# Shaping an antibody Fv against an SDR family oxidoreductase

The target is an SDR family NAD(P)-dependent oxidoreductase from Actinomycetes.

Target sequence: MTSTSAPVLVVLGVGPGLGMSVAHRFGAEGHRVALISRSPQRHPDYLAALADKGVEAAAYVADANDSGRLRTALDAVRDRFGRIDVGYYGPAAFETAPTGDITGLDAAGAQAALDGVVPAVDFASQLLPEMRRRGSGGCCSPEG

Starting Fv: VH: EVQLQESGPSLVKPSQTLSLTCSVTGDSNKNLFYSWIRKFPGNKLEYMGYIFYDGGPFYHPSLKSRISITRDTSKNQYYLQLNSVTTEDTATYYCARGIMQYWGQGTSVTVSS VL: DIVLTQSPATLSVTPGDSVSLSCRASQSASDEVHWYQQKSHESPRLLIKYASESLSGIPSRFSGSGSGTDFTLSINSVETEDFGMYFCQQFHGDLVTFGGGTKLEIK

Computed backbone of the complex, before any changes:
Amino acid sequence: MTSTSAPVLVVLGVGPGLGMSVAHRFGAEGHRVALISRSPQRHPDYLAALADKGVEAAAYVADANDSGRLRTALDAVRDRFGRIDVGYYGPAAFETAPTGDITGLDAAGAQAALDGVVPAVDFASQLLPEMRRRGSGGCCSPEG
Amino acid sequence: EVQLQESGPSLVKPSQTLSLTCSVTGDSNKNLFYSWIRKFPGNKLEYMGYIFYDGGPFYHPSLKSRISITRDTSKNQYYLQLNSVTTEDTATYYCARGIMQYWGQGTSVTVSS
Amino acid sequence: DIVLTQSPATLSVTPGDSVSLSCRASQSASDEVHWYQQKSHESPRLLIKYASESLSGIPSRFSGSGSGTDFTLSINSVETEDFGMYFCQQFHGDLVTFGGGTKLEIK
């Protein structure tokens, strides 16, 4: 059911892999979906795929590392859907960190991993009003 | 079928503003974006920026102080303004939609005294 | 900025030859590189998207490969209509960039 009362998932840092898999999973459970990525390039494909499954969705362009742009995108989600219930952060920085064993980790790899945490915290902090009001939902949790 | 066509002046004097229109026919999708690209003499392509059907623009930083991309969704038209042009802005200008599978025919613009 | 360097600048071939065109990115573009053909007096035409995804209406002799920093467009058995300019383009970073192009010409 894609009514105005249906819960809303925000996927920050959406890509064709895990982020879209999360979008499909929550959509199948009745969520409306807001997708946020740095580039509009894949948005038509993502929205078409969700529409094929009957999922109400919209897409927004923001870099997770730009707190002001992220706030503007989240405000647009709020204006469009009226609520945000679940936030999912697809940490692109973790995906770019060196993936070797621990003995292969260097200072550049450690810094890349830490850089991924800052946007996740910022995203969560921008969703705190919704979490406080409802006592439910959350950032980076698939159980929502 | 989707078609794009650029229109505007073929000659602009230095220091003036270049204004171009992209007219789109065919179906519209609120989640599509439209791009402006130019091709310089010597076959060098430069991406200038984009705008969503119902959203704000993004500009290449090297052009950010001089460029404006706007739209009129009721006319299904997209506009490029490039201020303070020089002879280095002489190029063929294209509009394109989405993943750039659909390009306009291009319009040649010469900046000359 | 992700700088795309195409090589060779010019490739002279006889129809029937098979060729490979190189596009190298200054930093990872993941799989978000696209290939375009532009013939004289025509607009660019998208040949390959996302490094290797084929498109309806594009002859099967065109194929793409690569990810990260090294990308290749292959043309198996070049036909006379294939002569023209070929560009790679990335849309991975904040800034969209094009390569300098490879001219495919008749030997």

Every structure and outcome described here is a computed prediction, not an experimental result.

## The loops around target Pro40 and Gln41

Trial 1 makes two substitutions, H:L32F/L:G93D (H: and L: mark the binder's heavy and light chains, each numbered sequentially; target residues have no prefix). H:Leu32 rests against Pro44, and L:Gly93 only grazes Arg38. The variant's predicted affinity comes out ahead of the starting design's, making it the current lead. H:Phe32 stays on Pro44, and L:Asp93 brushes Arg38 and Ser39. Nearby, H:Phe52 gains contact with Ala59, while H:Tyr53 meets Leu47 and hydrogen-bonds to the Ala59 backbone. The benefit may be indirect, and neither substitution can be credited alone.

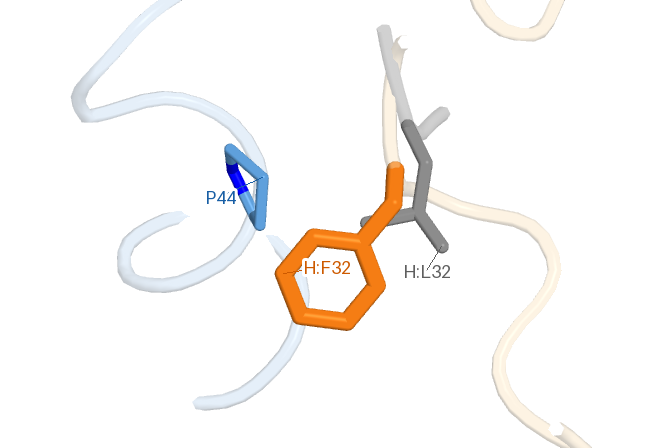
H:L32F beside Pro44, with the old side chain gray, the new one orange and the target blue. These views use one predicted model apiece and draw its polar contacts as dashes; a bond that most other predictions lack is treated as absent in the text.

Trial 2, L:F91T, replaces a phenylalanine that lies against Pro40 and Gln41 and makes backbone hydrogen bonds to Ser39 and Gln41. The variant is predicted to perform far worse than the current lead and is dropped. It cannot be placed reliably on the target, so lost ring packing is only a possible cause.

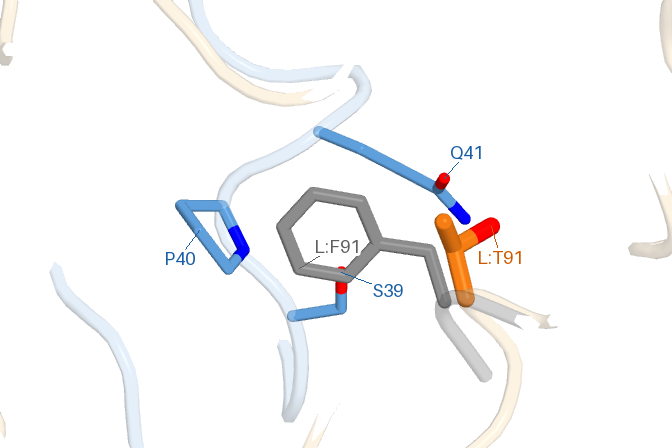
L:F91T laid onto the earlier design's pose, with Ser39, Pro40 and Gln41.

Trial 3, H:F52Y, adds a hydroxyl to a ring touching Pro40, His43 and the strand residues Ala59, Tyr60 and Val61. The variant is expected to gain affinity and becomes the current lead. H:Tyr52 keeps most of that packing and hydrogen-bonds to His43 and the Ala59 backbone. Burying a hydroxyl pays only when it finds polar partners, as it seems to here.

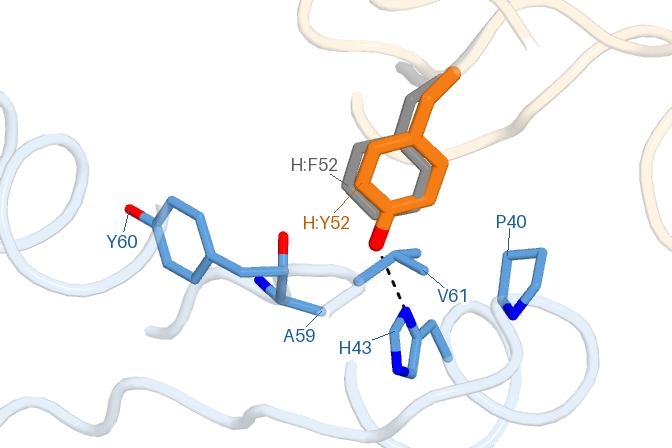
H:F52Y with Pro40, His43, Ala59, Tyr60 and Val61.

Trial 4, H:F33L, removes a ring that sits on Pro40 and Gln41. The modelled interaction is far weaker than the current lead's, so H:Phe33 stays. No dependable binding geometry emerges. Aromatic faces stack well on proline, which may be what leucine cannot reproduce.

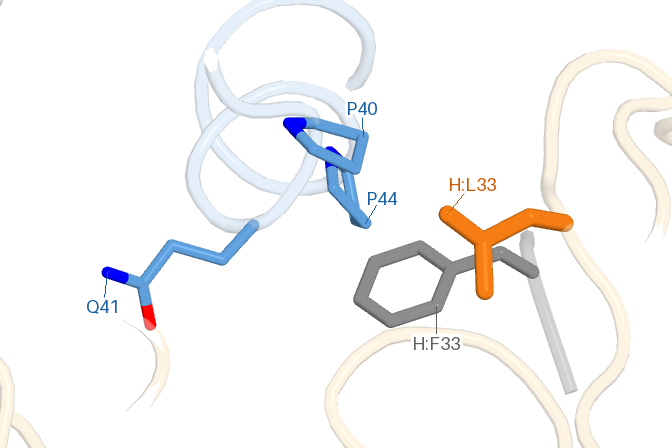
H:F33L with Pro40, Gln41 and Pro44.

## CDR-H3 and CDR-L3

Trial 5, H:I99N, puts a polar amide where isoleucine contacts Gln41. Its computed affinity comes out ahead, and it takes over as the current lead. H:Asn99 lies against Pro44, and the binder shifts on the target. L:Tyr50 gains a hydrogen bond to Asp45, L:Glu32 settles against Arg42, and H:Tyr52 reaches Tyr60. In exchange, Gln41 loses its hydrogen bond with L:His34 and its contact with L:Tyr50, and L:Phe91 leaves Pro40. The gain probably reflects this whole rearrangement.

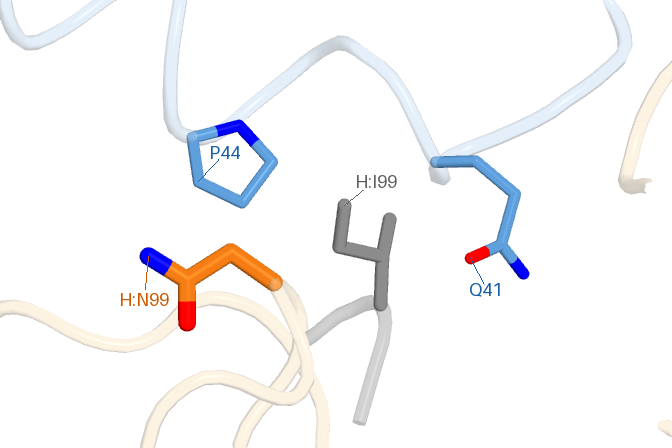
H:I99N with Gln41 and Pro44.

Trial 6, L:F91A, cuts the ring, now resting only on Gln41, down to a methyl group. The variant performs worse than the current lead in the prediction and is set aside. Alanine still touches Gln41, but presumably fills the space less well.

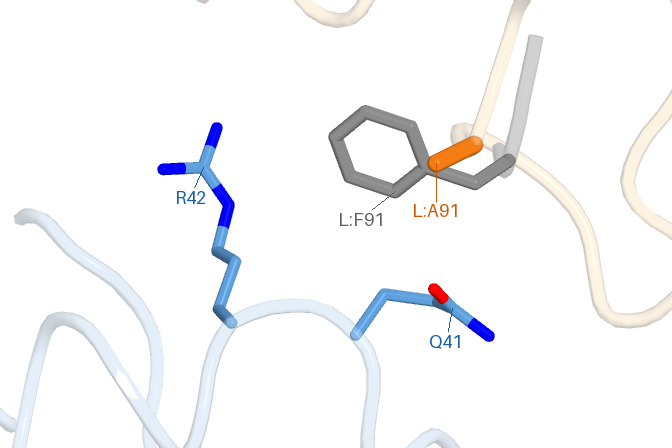
L:F91A with Gln41 and Arg42.

Trial 7, H:G98Y/H:N99S, changes a glycine that skims Gln41 and Pro44, along with the asparagine on Pro44. The variant is expected to lose affinity, and neither substitution is kept. H:Tyr98 takes up the Pro44 contact, while H:Ser99 finds no lasting partner. Losing either glycine's flexibility or asparagine's contact could be responsible.

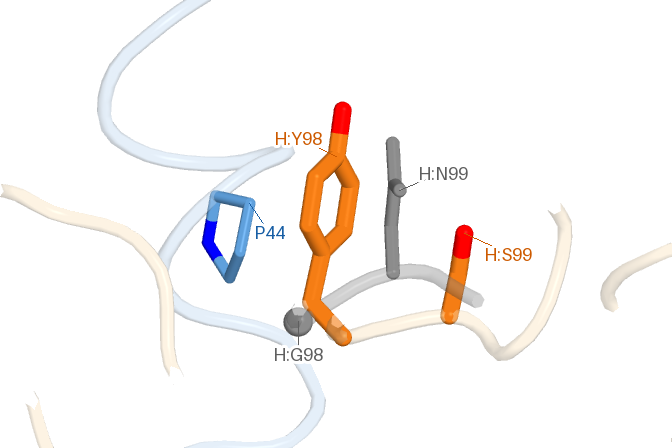
H:G98Y/H:N99S beside Pro44.

Trial 8, L:F91L, swaps the ring on Gln41 for a branched aliphatic side chain. The binder forms a weaker predicted interaction than the current lead, which stands. Leucine still meets Gln41, H:Tyr52 adds a hydrogen bond to the Tyr60 backbone, and H:Tyr53 touches Leu47. These contacts do not explain the loss, though the threonine, alanine and leucine results together suggest a preference for a broad, flat ring.

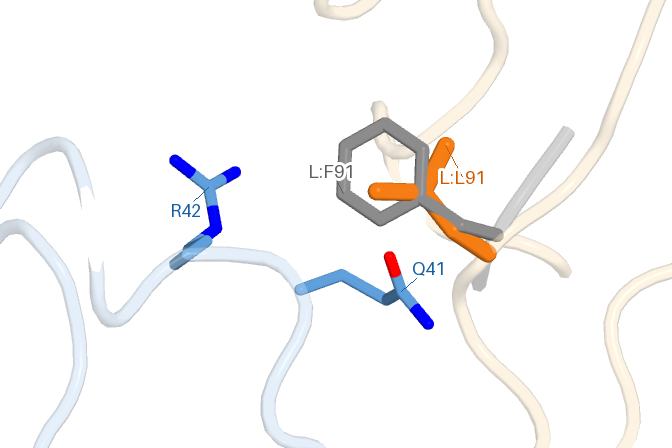
L:F91L with Gln41 and Arg42.

## The edge of CDR-H2

Trial 9, H:G56F, adds a ring where glycine has no consistent contact with the target. Predicted affinity comes out about even with the current lead, and glycine is retained. H:Phe56 leans on Arg69, which also forms a salt bridge with H:Asp54. The cost of immobilizing an arginine or replacing a loop glycine may offset these additions.

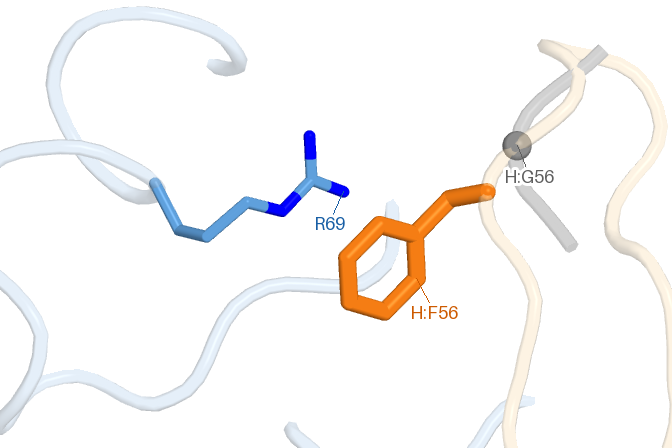
H:G56F beside Arg69.

## The target helix from Arg42 to Leu47 and its neighbouring strand

Trial 10, L:K49F, replaces a framework lysine that forms a salt bridge with Asp45. The variant is modelled as performing worse than the current lead and is discarded. Phenylalanine makes no stable target contact, so the missing charge pair is the likely cause.

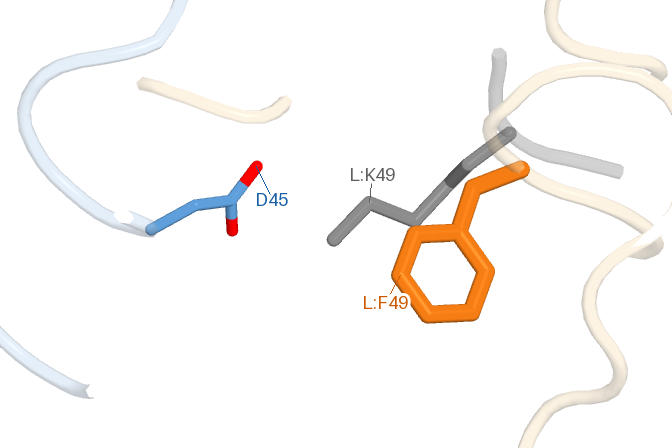
L:K49F beside Asp45.

Trial 11, L:Y50R, changes a tyrosine that lies against Arg42 and Asp45 and hydrogen-bonds to the latter. The variant is predicted to lose a great deal of affinity and is not kept. L:Arg50 forms a salt bridge with Asp45 but brings its positive charge close to Arg42. That repulsion and the lost ring packing probably outweigh the new bridge.

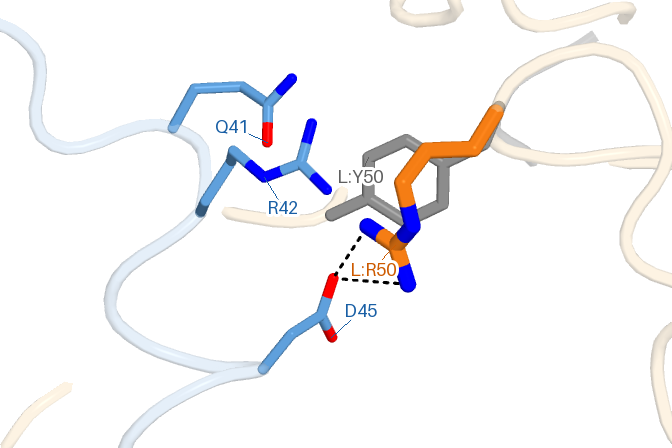
L:Y50R with Gln41, Arg42 and Asp45.

Trial 12, H:Y52W, enlarges the ring that spans Pro40 and Ala59 to Val61, removing the hydroxyl that serves His43 and the Ala59 backbone. The computed interaction is weaker than the current lead's, so tyrosine stays. Tryptophan keeps only the Pro40 contact, suggesting that this site rewards fit and hydrogen bonding over size.

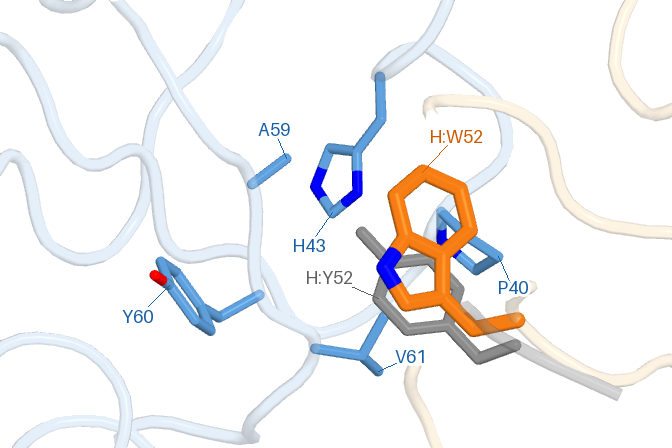
H:Y52W with Pro40, His43, Ala59, Tyr60 and Val61.

Trial 13, L:Y50F, keeps the ring that contacts Arg42 and Asp45 but deletes the hydroxyl bonded to Asp45. Its modelled affinity comes out behind, leaving the current lead in place. L:Phe50 sits on Gln41 and Arg42, and earlier contacts return: L:His34 and the L:Phe91 backbone hydrogen-bond to Gln41, and L:Phe91 regains Pro40. They apparently do not make up for releasing Asp45.

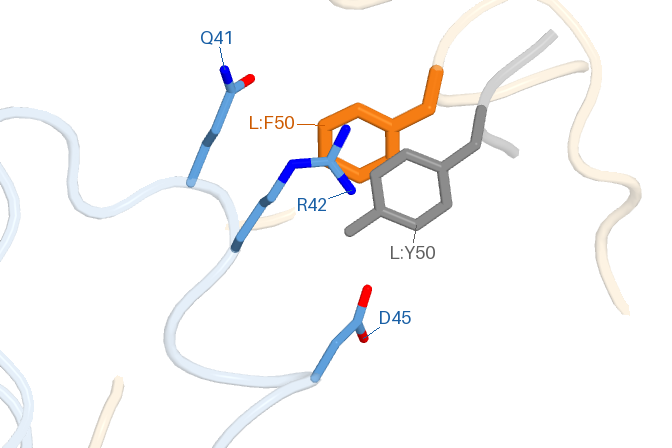
L:Y50F with Gln41, Arg42 and Asp45.

Trial 14, L:Y50F/L:F91L, alters both the tyrosine on Arg42 and Asp45 and the phenylalanine on Gln41. The pair is predicted to perform worse than the current lead and is dropped. L:Phe50 touches only Arg42, L:Leu91 holds Gln41, and L:Glu32 loses its packing against Arg42. The heavy-chain contacts gained in trial 8 reappear, but neither substitution seems to rescue the other.

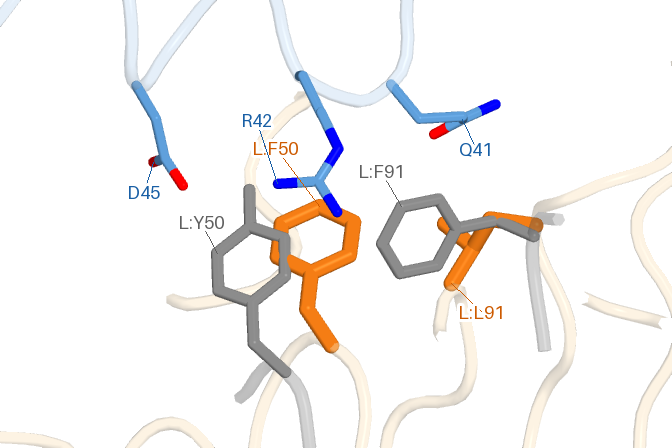
L:Y50F/L:F91L with Gln41, Arg42 and Asp45.

Trial 15, H:F32P, revisits the phenylalanine from trial 1, which by now makes only glancing contact with Pro44. The variant is expected to gain affinity and becomes the current lead. H:Pro32 nestles against His43, Pro44 and Leu47. Its compact ring probably fits the helix more closely, and its restricted backbone may steady CDR-H1.

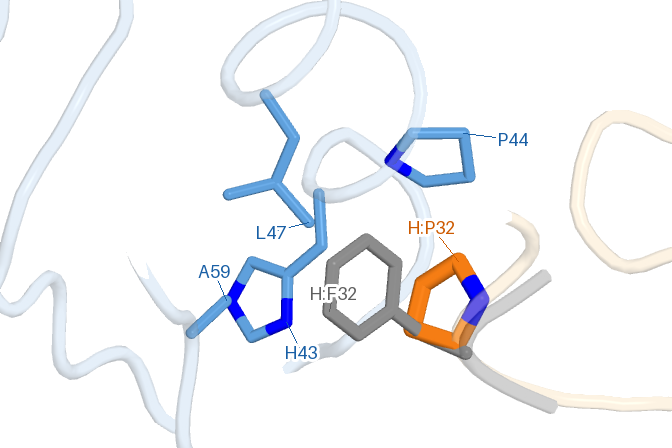
H:F32P with His43, Pro44, Leu47 and Ala59.

Trial 16, H:Y52R/H:Y53P, replaces two tyrosines that hydrogen-bond to the Ala59 backbone; H:Tyr52 also bonds to His43 and covers Pro40 and the strand. The predicted interaction is far weaker than that of the current lead, which is retained. H:Arg52 touches only Val61 and sits near the like-charged Arg69, while H:Pro53 has no persistent contact. Lost hydrogen bonds, lost packing and repulsion may all contribute, and the two substitutions cannot be judged separately.

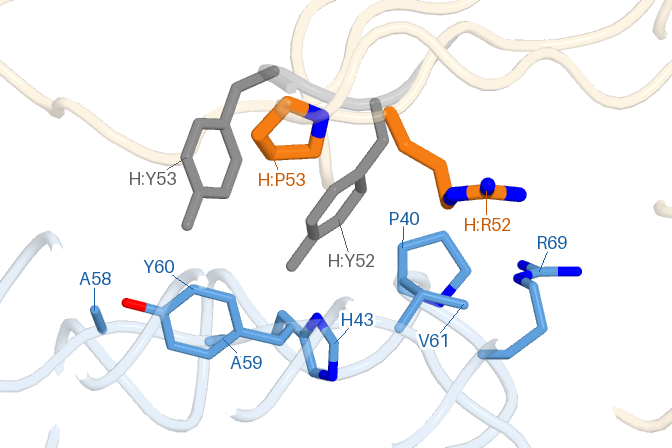
H:Y52R/H:Y53P with Pro40, His43, Ala58 to Val61 and Arg69.

## The interface as a whole

The best design comes from trial 15 and carries H:L32P/H:F52Y/H:I99N/L:G93D. It is predicted to bind far better than the starting Fv, with a confidently modelled interface.

Final Fv: VH: EVQLQESGPSLVKPSQTLSLTCSVTGDSNKNPFYSWIRKFPGNKLEYMGYIYYDGGPFYHPSLKSRISITRDTSKNQYYLQLNSVTTEDTATYYCARGNMQYWGQGTSVTVSS VL: DIVLTQSPATLSVTPGDSVSLSCRASQSASDEVHWYQQKSHESPRLLIKYASESLSGIPSRFSGSGSGTDFTLSINSVETEDFGMYFCQQFHDDLVTFGGGTKLEIK

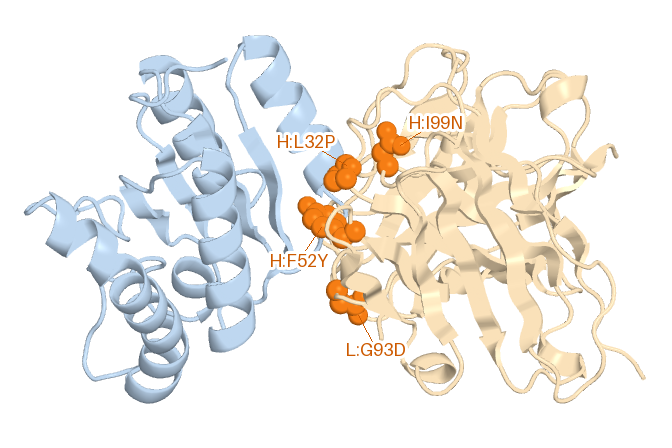
The final complex, with the target pale blue, the binder pale orange and side chains that differ from the start as orange spheres.

The predictions favor aromatic rings around Pro40 and Gln41, notably H:Phe33 and L:Phe91, and compact residues against Pro44, namely H:Pro32 and H:Asn99. They favor tyrosine where its hydroxyl has a partner: H:Tyr52 at His43 and the Ala59 backbone, and L:Tyr50 at Asp45. Charges are best paired, as L:Lys49 is with Asp45. L:Asp31 and L:Glu32 likewise bridge to Arg42, and L:Asp94 to Arg38, although no trial varies them.

The predictions disfavor shrinking the rings at H:33 and L:91, putting tryptophan at H:52, giving up the polar contacts to Asp45, and bringing positive charge near Arg42 or, less certainly, Arg69.